The target was an amino acid racemase from Pseudomonadota, or possibly one domain of it.

Target sequence: MIACNTAHYWFEQLKTKSKVEMLSMIEATVNEVVQSGKQRIGLLATDATLATKLYKNRLEAQGLTFIRPTEEGQKAVMESIYLLKSGEVEQSVALMLKQRDELIRLGAESIILGCTEVPIILAKEIEKEPHLYVDSTLALVRAAIHWYQTH

The site was largely helical, with a hydrophobic stretch from the target's Leu138 to Tyr148 and charged groups at Lys85, Asp135 and Arg142. The binder was a 65-residue minibinder with three helices.

Starting sequence: NLVEKAVASYVYALMSDDEKIRERYRDLKDKLYKKLSGSEKELAKKLMFMFFELFEEERRERRRQ

Predicted complex (target, then binder):
Amino acid sequence: MIACNTAHYWFEQLKTKSKVEMLSMIEATVNEVVQSGKQRIGLLATDATLATKLYKNRLEAQGLTFIRPTEEGQKAVMESIYLLKSGEVEQSVALMLKQRDELIRLGAESIILGCTEVPIILAKEIEKEPHLYVDSTLALVRAAIHWYQTH
Amino acid sequence: NLVEKAVASYVYALMSDDEKIRERYRDLKDKLYKKLSGSEKELAKKLMFMFFELFEEERRERRRQ
Repeated sequence: MIACNTAHYWFEQLKTKSKVEMLSMIEATVNEVVQSGKQRIGLLATDATLATKLYKNRLEAQGLTFIRPTEEGQKAVMESIYLLKSGEVEQSVALMLKQRDELIRLGAESIILGCTEVPIILAKEIEKEPHLYVDSTLALVRAAIHWYQTH
Repeated sequence: NLVEKAVASYVYALMSDDEKIRERYRDLKDKLYKKLSGSEKELAKKLMFMFFELFEEERRERRRQ
């Protein structure tokens, strides 16, 4: 359940060793959110990702509002991820959709997809409303492409 | 864009700790990669190799600890 954060910690380790210019998943994701002009930003991610406070701190440093699921809602997010891994796809989708809707009800204008499971679970919804979501892995890849094309 | 999606699928597979999810992303990467032009394939290969090296370096760091 910590795989969503693994690339961030791994990227930070590489950054301190100075082999690649500063690319990080969280930094790339927050940059895309800032460029969108949206103010209130939701997050669907694991308990481990939320515990780091990395998204919260980076968003608030940019003057943005961080919106997370309630404690009960976050339990449902974790259950949704578990259900995907156990093959219970319909139940997984239903739980994650409810939490996506709750974030919108709480005021989210954009929703960060903070782990690898959520893009699978919400694939259909992402196709319907691609501008609502910022996929953290896709943001990282886009930053890497930009870096390659300018260096 | 197809390059972004193909490389992201590869990175998702590198990051996932679940074999079924890794396999799903590898299959998606292969499908998307097949649709790329020659120049797009070259860029995708460079990016996938870069991410592979980053993940391998992190794995080596863990073994040293």

All structures and effects below came from computation, not from experiment.

## Trial 1: Glu4

E4M was worth a look because it sharply impaired predicted binding. In helix 1, the binder's Glu4 had formed a salt bridge with the target's Arg142. Methionine kept the packing on Arg142 and Ile145 and added Leu138, but could not pair with a charge, which probably cost more than the extra packing repaid.

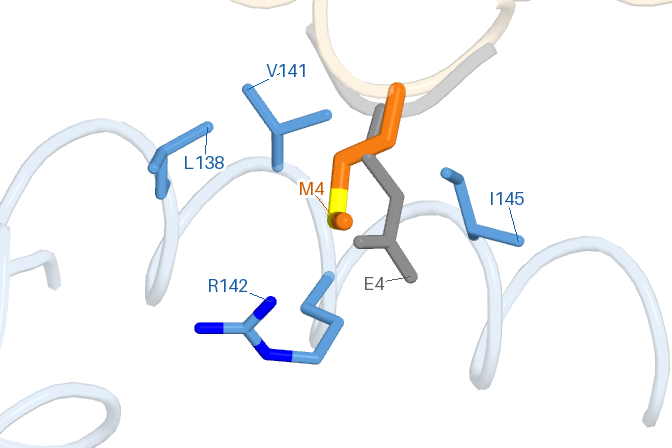
E4M near the target's Leu138, Arg142 and Ile145, with the old side chain gray, the new one orange and target residues blue, as in every close-up. The close-ups each come from a single predicted structure, whose polar contacts are dashed; the text goes by what most predictions agree on, which may be fewer bonds.

## Trial 2: Ala8

A8F was scored, and the verdict was a large predicted loss. One turn along helix 1, the binder's Ala8 had rested on the target's Leu138. Phenylalanine also reached Asp135 and Thr137, but the binder shifted, suggesting that the ring needed more room than this spot offered.

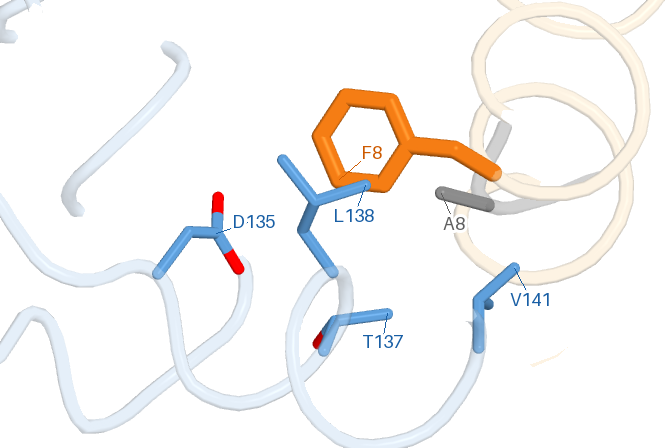
A8F beside the target's Asp135, Thr137 and Leu138.

## Trial 3: Asp18

Carrying D18T, the binder was predicted to attach about as firmly as before. Both side chains at this loop position packed on the target's Lys85, so the negative charge seemed dispensable. The starting design remained the parent sequence.

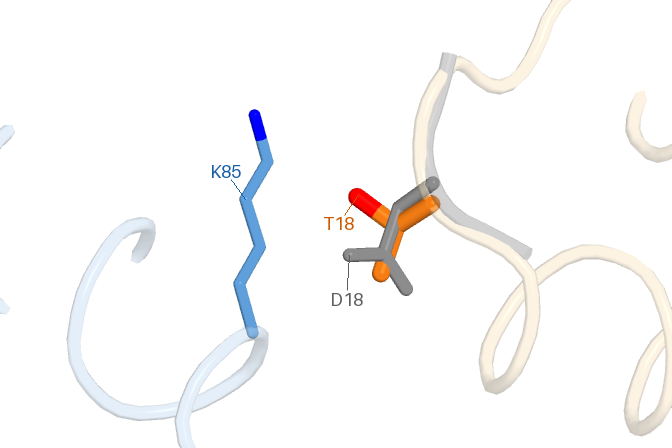
D18T next to the target's Lys85.

## Trial 4: Met15 and Leu47

Benchmarked against the parent sequence, M15E/L47M ranked higher for predicted binding. The binder's Met15 had packed on the target's Met25, Thr116 and Thr137. Glutamate left Met25, stayed on Thr116 and hydrogen-bonded to Thr137, a natural partner for a carboxylate. In helix 3, Met47 kept leucine's contacts with the target's Ala144, Ile145 and Tyr148.

The binder also shifted, bringing its Ala8 and Val11 onto the target's Val141 and its Met50 onto Trp10. Neither swap could be credited alone, and both were carried forward.

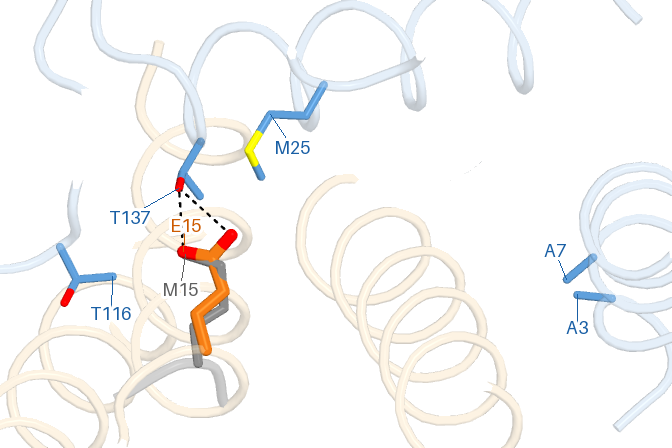
M15E among the target's Met25, Thr116 and Thr137.

## Trial 5: Tyr25 and Lys46

Y25N/K46F appeared to impair modelled binding. In helix 2, the binder's Tyr25 had hydrogen-bonded to the backbone of the target's Thr116 and packed on Thr116 and Ile120, whereas asparagine only grazed Ile120. In helix 3, Phe46 packed on the target's Ala7 and Tyr148 but lacked lysine's hydrogen bond to Tyr148. Either swap could have been responsible.

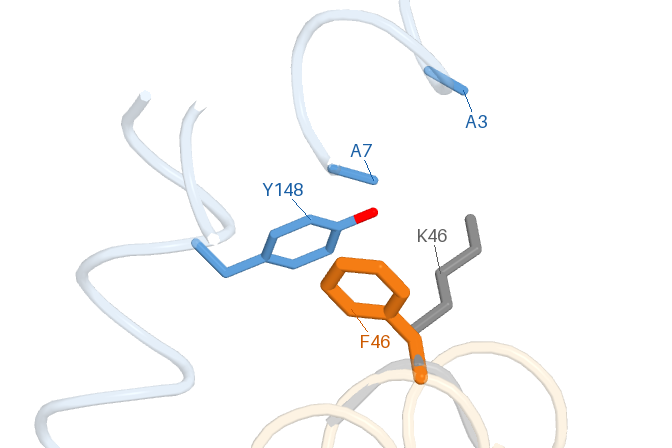
K46F with the target's Ala7 and Tyr148.

## Trial 6: Tyr25

Y25Q merited a look because it left predicted binding about unchanged. Glutamine still packed on the target's Ile120, although the Thr116 contacts disappeared and the binder shifted. The tyrosine's hydrogen bond therefore looked expendable, perhaps provided the side chain could still reach Ile120.

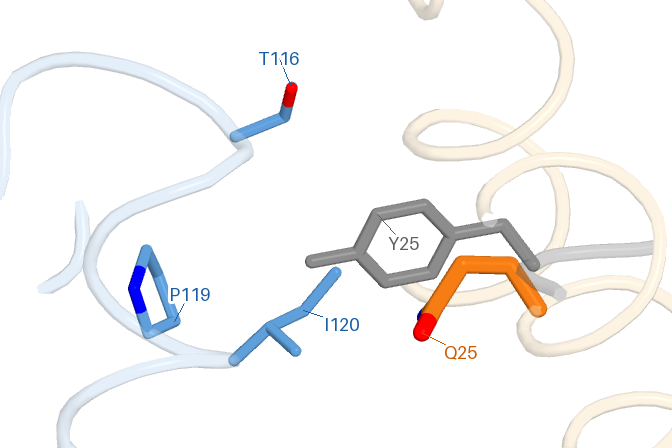
Y25Q near the target's Thr116 and Ile120.

## Trial 7: Tyr12

The verdict on Y12K was a predicted gain. In helix 1, the binder's Tyr12 had hydrogen-bonded to the target's Asp135. Lysine made a salt bridge there instead while still packing on Thr116 and Thr137, and the binder's Ser16 gained a hydrogen bond to Thr116. A long chain with a positive tip plausibly suited both the threonines and the acid. Y12K joined the parent sequence.

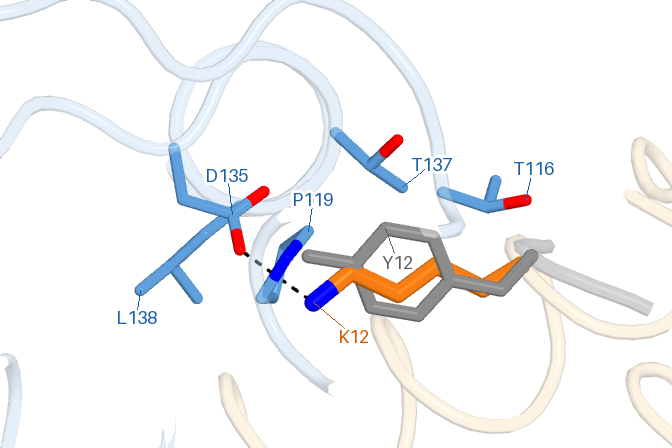
Y12K facing the target's Thr116, Asp135 and Thr137.

## Trial 8: Phe51 and Leu54

With F51M/L54K, the binder was expected to hold on with much the same firmness. In helix 3, its Phe51 had covered the target's Leu140, Val141 and Ala144, while methionine kept only Leu140. Position 54 traded the target's Trp10 for Leu140, and the binder's Met50 picked up Trp147, possibly offsetting the lost packing. The pair was not kept.

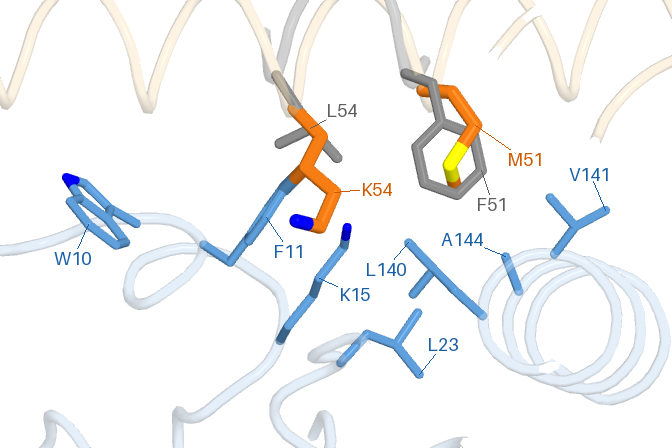
F51M/L54K around the target's Trp10, Leu140, Val141 and Ala144.

## Trial 9: Glu57

Set against the parent sequence, E57M ranked about equally for predicted binding. Late in helix 3, the binder's Glu57 had hydrogen-bonded to and packed on the target's Tyr9. Methionine lay on Phe11 instead, exchanging a polar contact for a greasy one to no evident advantage.

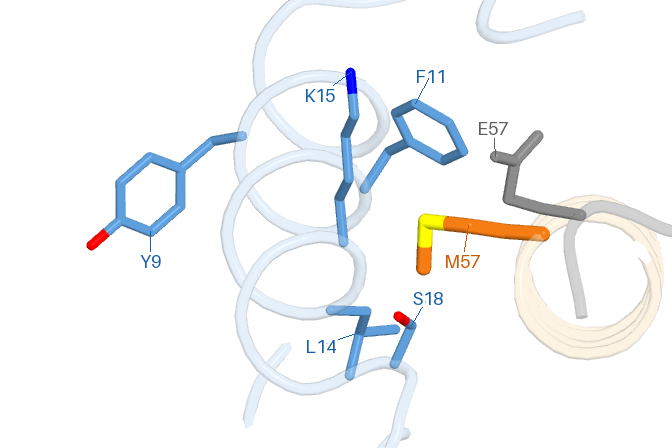
E57M with the target's Tyr9 and Phe11.

## Trial 10: Met50

M50F appeared to have little effect on computed binding. This helix 3 side chain moved from the target's Trp10 to the adjacent Phe11, and one aromatic partner was apparently as good as the other.

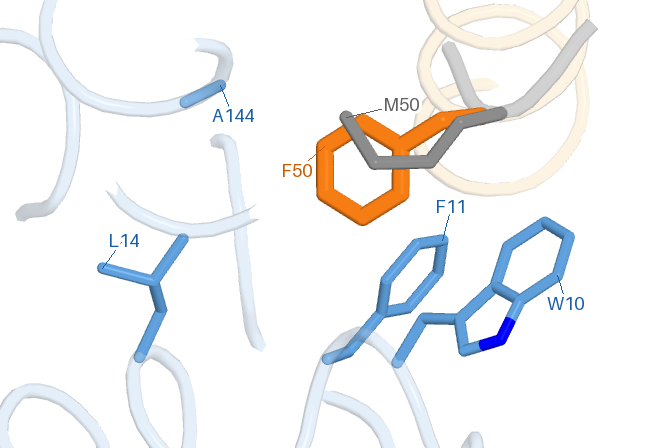
M50F beside the target's Trp10 and Phe11.

## Trial 11: Val7

V7I deserved a look because it hardly moved predicted binding. In helix 1, isoleucine kept valine's contact with the target's Val141 and added Ile145. However, the binder's Ala8 and Val11 came off Val141, so the extra carbon may simply have redistributed the packing.

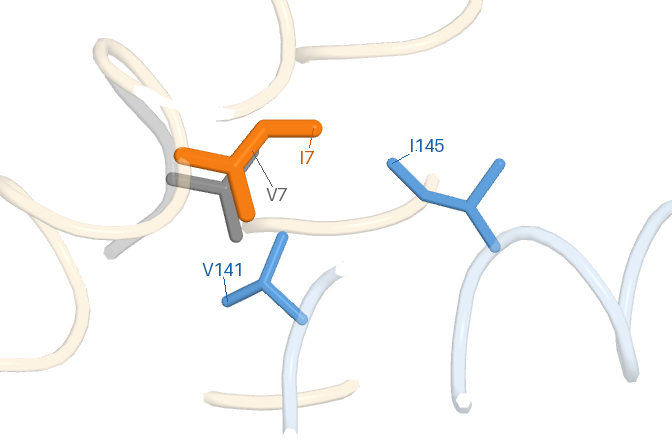
V7I against the target's Val141 and Ile145.

## Trial 12: Glu15

Once scored, E15S came out roughly neutral for predicted binding. Serine lost glutamate's hydrogen bond to the target's Thr137 and only brushed Thr116, while the binder shifted and its Glu57 met the target's Leu14. This argued against treating that hydrogen bond as the sole source of the gain in trial 4.

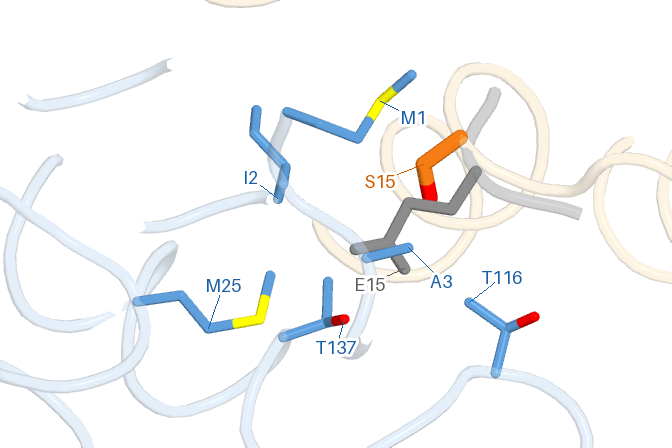
E15S near the target's Thr116 and Thr137.

## Trial 13: Lys46 and Glu57

Carrying K46L/E57L, the binder was predicted to attach far less firmly. Leu46 made no lasting contact and Leu57 only skimmed the target's Lys15, so the hydrogen bonds to the target's Tyr148 and Tyr9 both vanished. The binder shifted, and its Glu4 lost the salt bridge to Arg142. Since E57M had been tolerated, losing Lys46 was the likelier cause, though that swap was never tested alone.

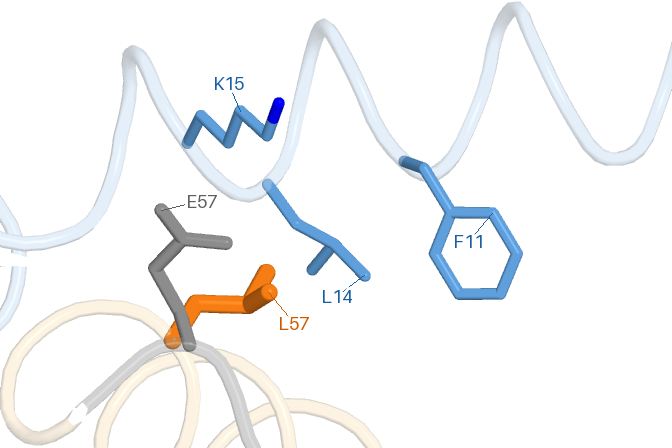
E57L near the target's Leu14 and Lys15, with the old binder laid onto the new pose.

## Trial 14: Met47

Compared with the parent sequence, M47W ranked lower for predicted binding. Tryptophan kept the target's Ile145 and Tyr148 but lost Ala144, and the binder's Leu43 and Lys46 stopped packing on Tyr148. The bulky ring probably fitted less snugly than methionine or leucine and held its neighbors away.

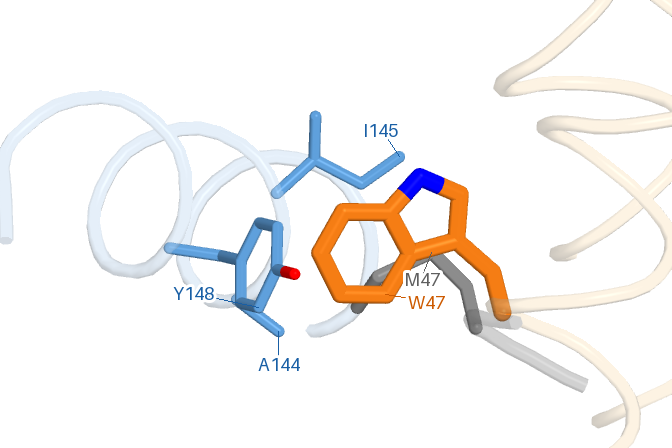
M47W over the target's Ala144, Ile145 and Tyr148.

## Trial 15: Glu4 and Tyr25

E4W/Y25F appeared to weaken predicted binding. Trp4 packed on the target's Arg142 and Ile145 without a salt bridge. Phe25 kept tyrosine's packing but had no hydroxyl for the Thr116 backbone, and the binder's Ser16 also lost its bond to Thr116. Given E4M and Y25Q, the missing charge at position 4 was the stronger suspect.

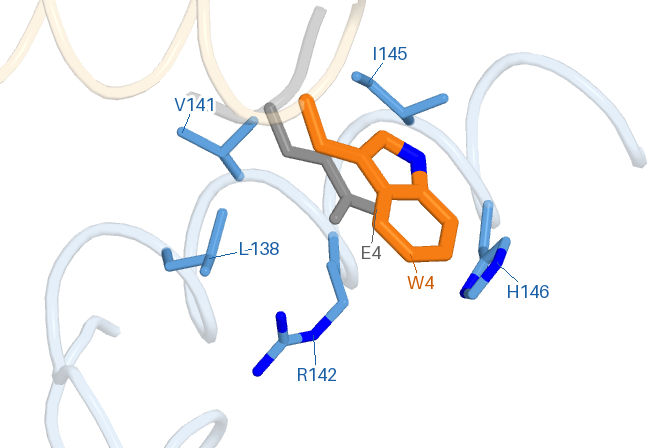
E4W beside the target's Arg142 and Ile145.

## Trial 16: Glu57

E57R was worth a look because predicted binding stayed about level despite the charge reversal. Arginine gave up the target's Tyr9 and found no stable replacement, further suggesting that this position contributed little.

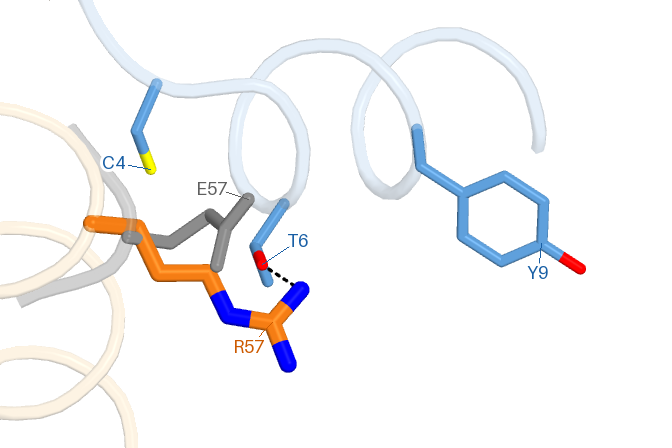
E57R in the vicinity of the target's Tyr9.

## Trial 17: Ala8 and Met47

For A8Y/M47F, the verdict was a large predicted loss. Phe47 retained methionine's partners. Tyr8 left the target's Val141, packed on Asp135, Thr137 and Leu138, and hydrogen-bonded to Asp135, while the binder's Lys12 lost its salt bridge to that acid. As with A8F, a ring at position 8 seemed to crowd the site, although Phe47 may have contributed.

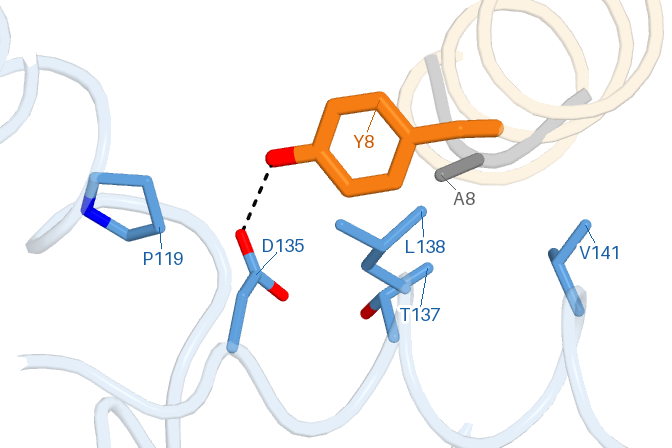
A8Y among the target's Asp135, Thr137, Leu138 and Val141.

## Trial 18: Lys5 and Glu57

With K5Y/E57W, the binder was expected to attach about as firmly as the parent sequence. In helix 1, Tyr5 packed on the target's Leu138, which lysine had scarcely reached. Trp57 left the target's Tyr9 for Lys15 and Ser18. These new contacts, probably peripheral, brought no clear benefit.

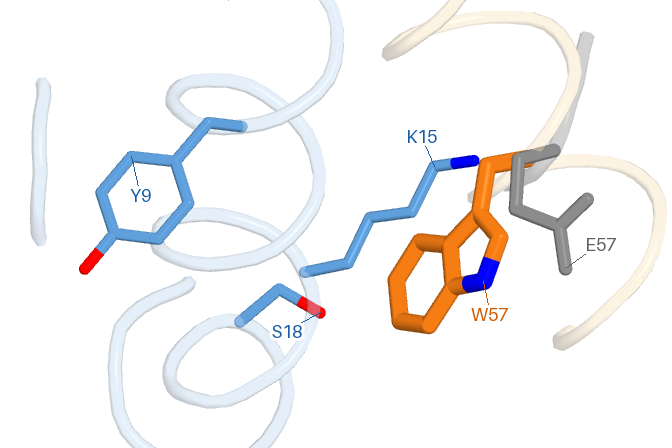
E57W with the target's Tyr9, Lys15 and Ser18.

## What the predictions favored

The best design was the trial 7 sequence, carrying Y12K/M15E/L47M. It ranked far above the start for predicted binding, with a confidently modelled interface.

Final sequence: NLVEKAVASYVKALESDDEKIRERYRDLKDKLYKKLSGSEKELAKKMMFMFFELFEEERRERRRQ

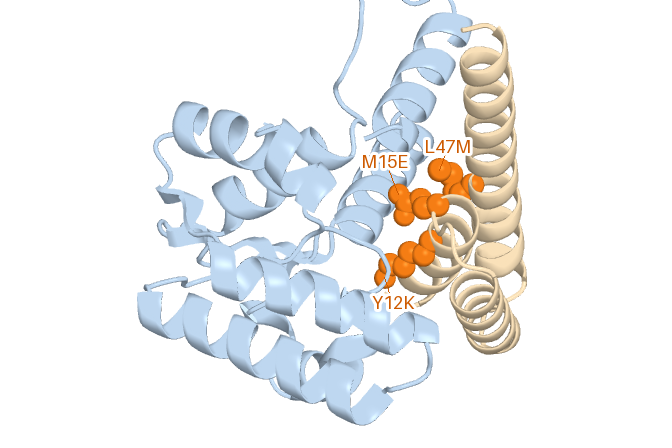
The final complex, with the target pale blue, the binder pale orange and the side chains changed from the start as orange spheres.

The predictions favored two charge pairs from helix 1: the binder's Glu4 with the target's Arg142, and its Lys12 with Asp135. Between them, they favored a small residue at position 8, with Val7 and Val11 alongside on the target's Val141. In helix 3, they favored a medium-sized hydrophobic side chain such as Met47 over the target's Ala144, Ile145 and Tyr148 and, less certainly, keeping Lys46 for its hydrogen bond to Tyr148.

Binder position 15 accepted either glutamate or serine, position 25 accepted tyrosine or glutamine against the target's Ile120, and positions 7, 18, 50 and 57 tolerated single swaps. The changes to avoid, by these predictions, were aromatic rings at position 8, tryptophan at 47, and hydrophobic replacements for Glu4 or, probably, Lys46.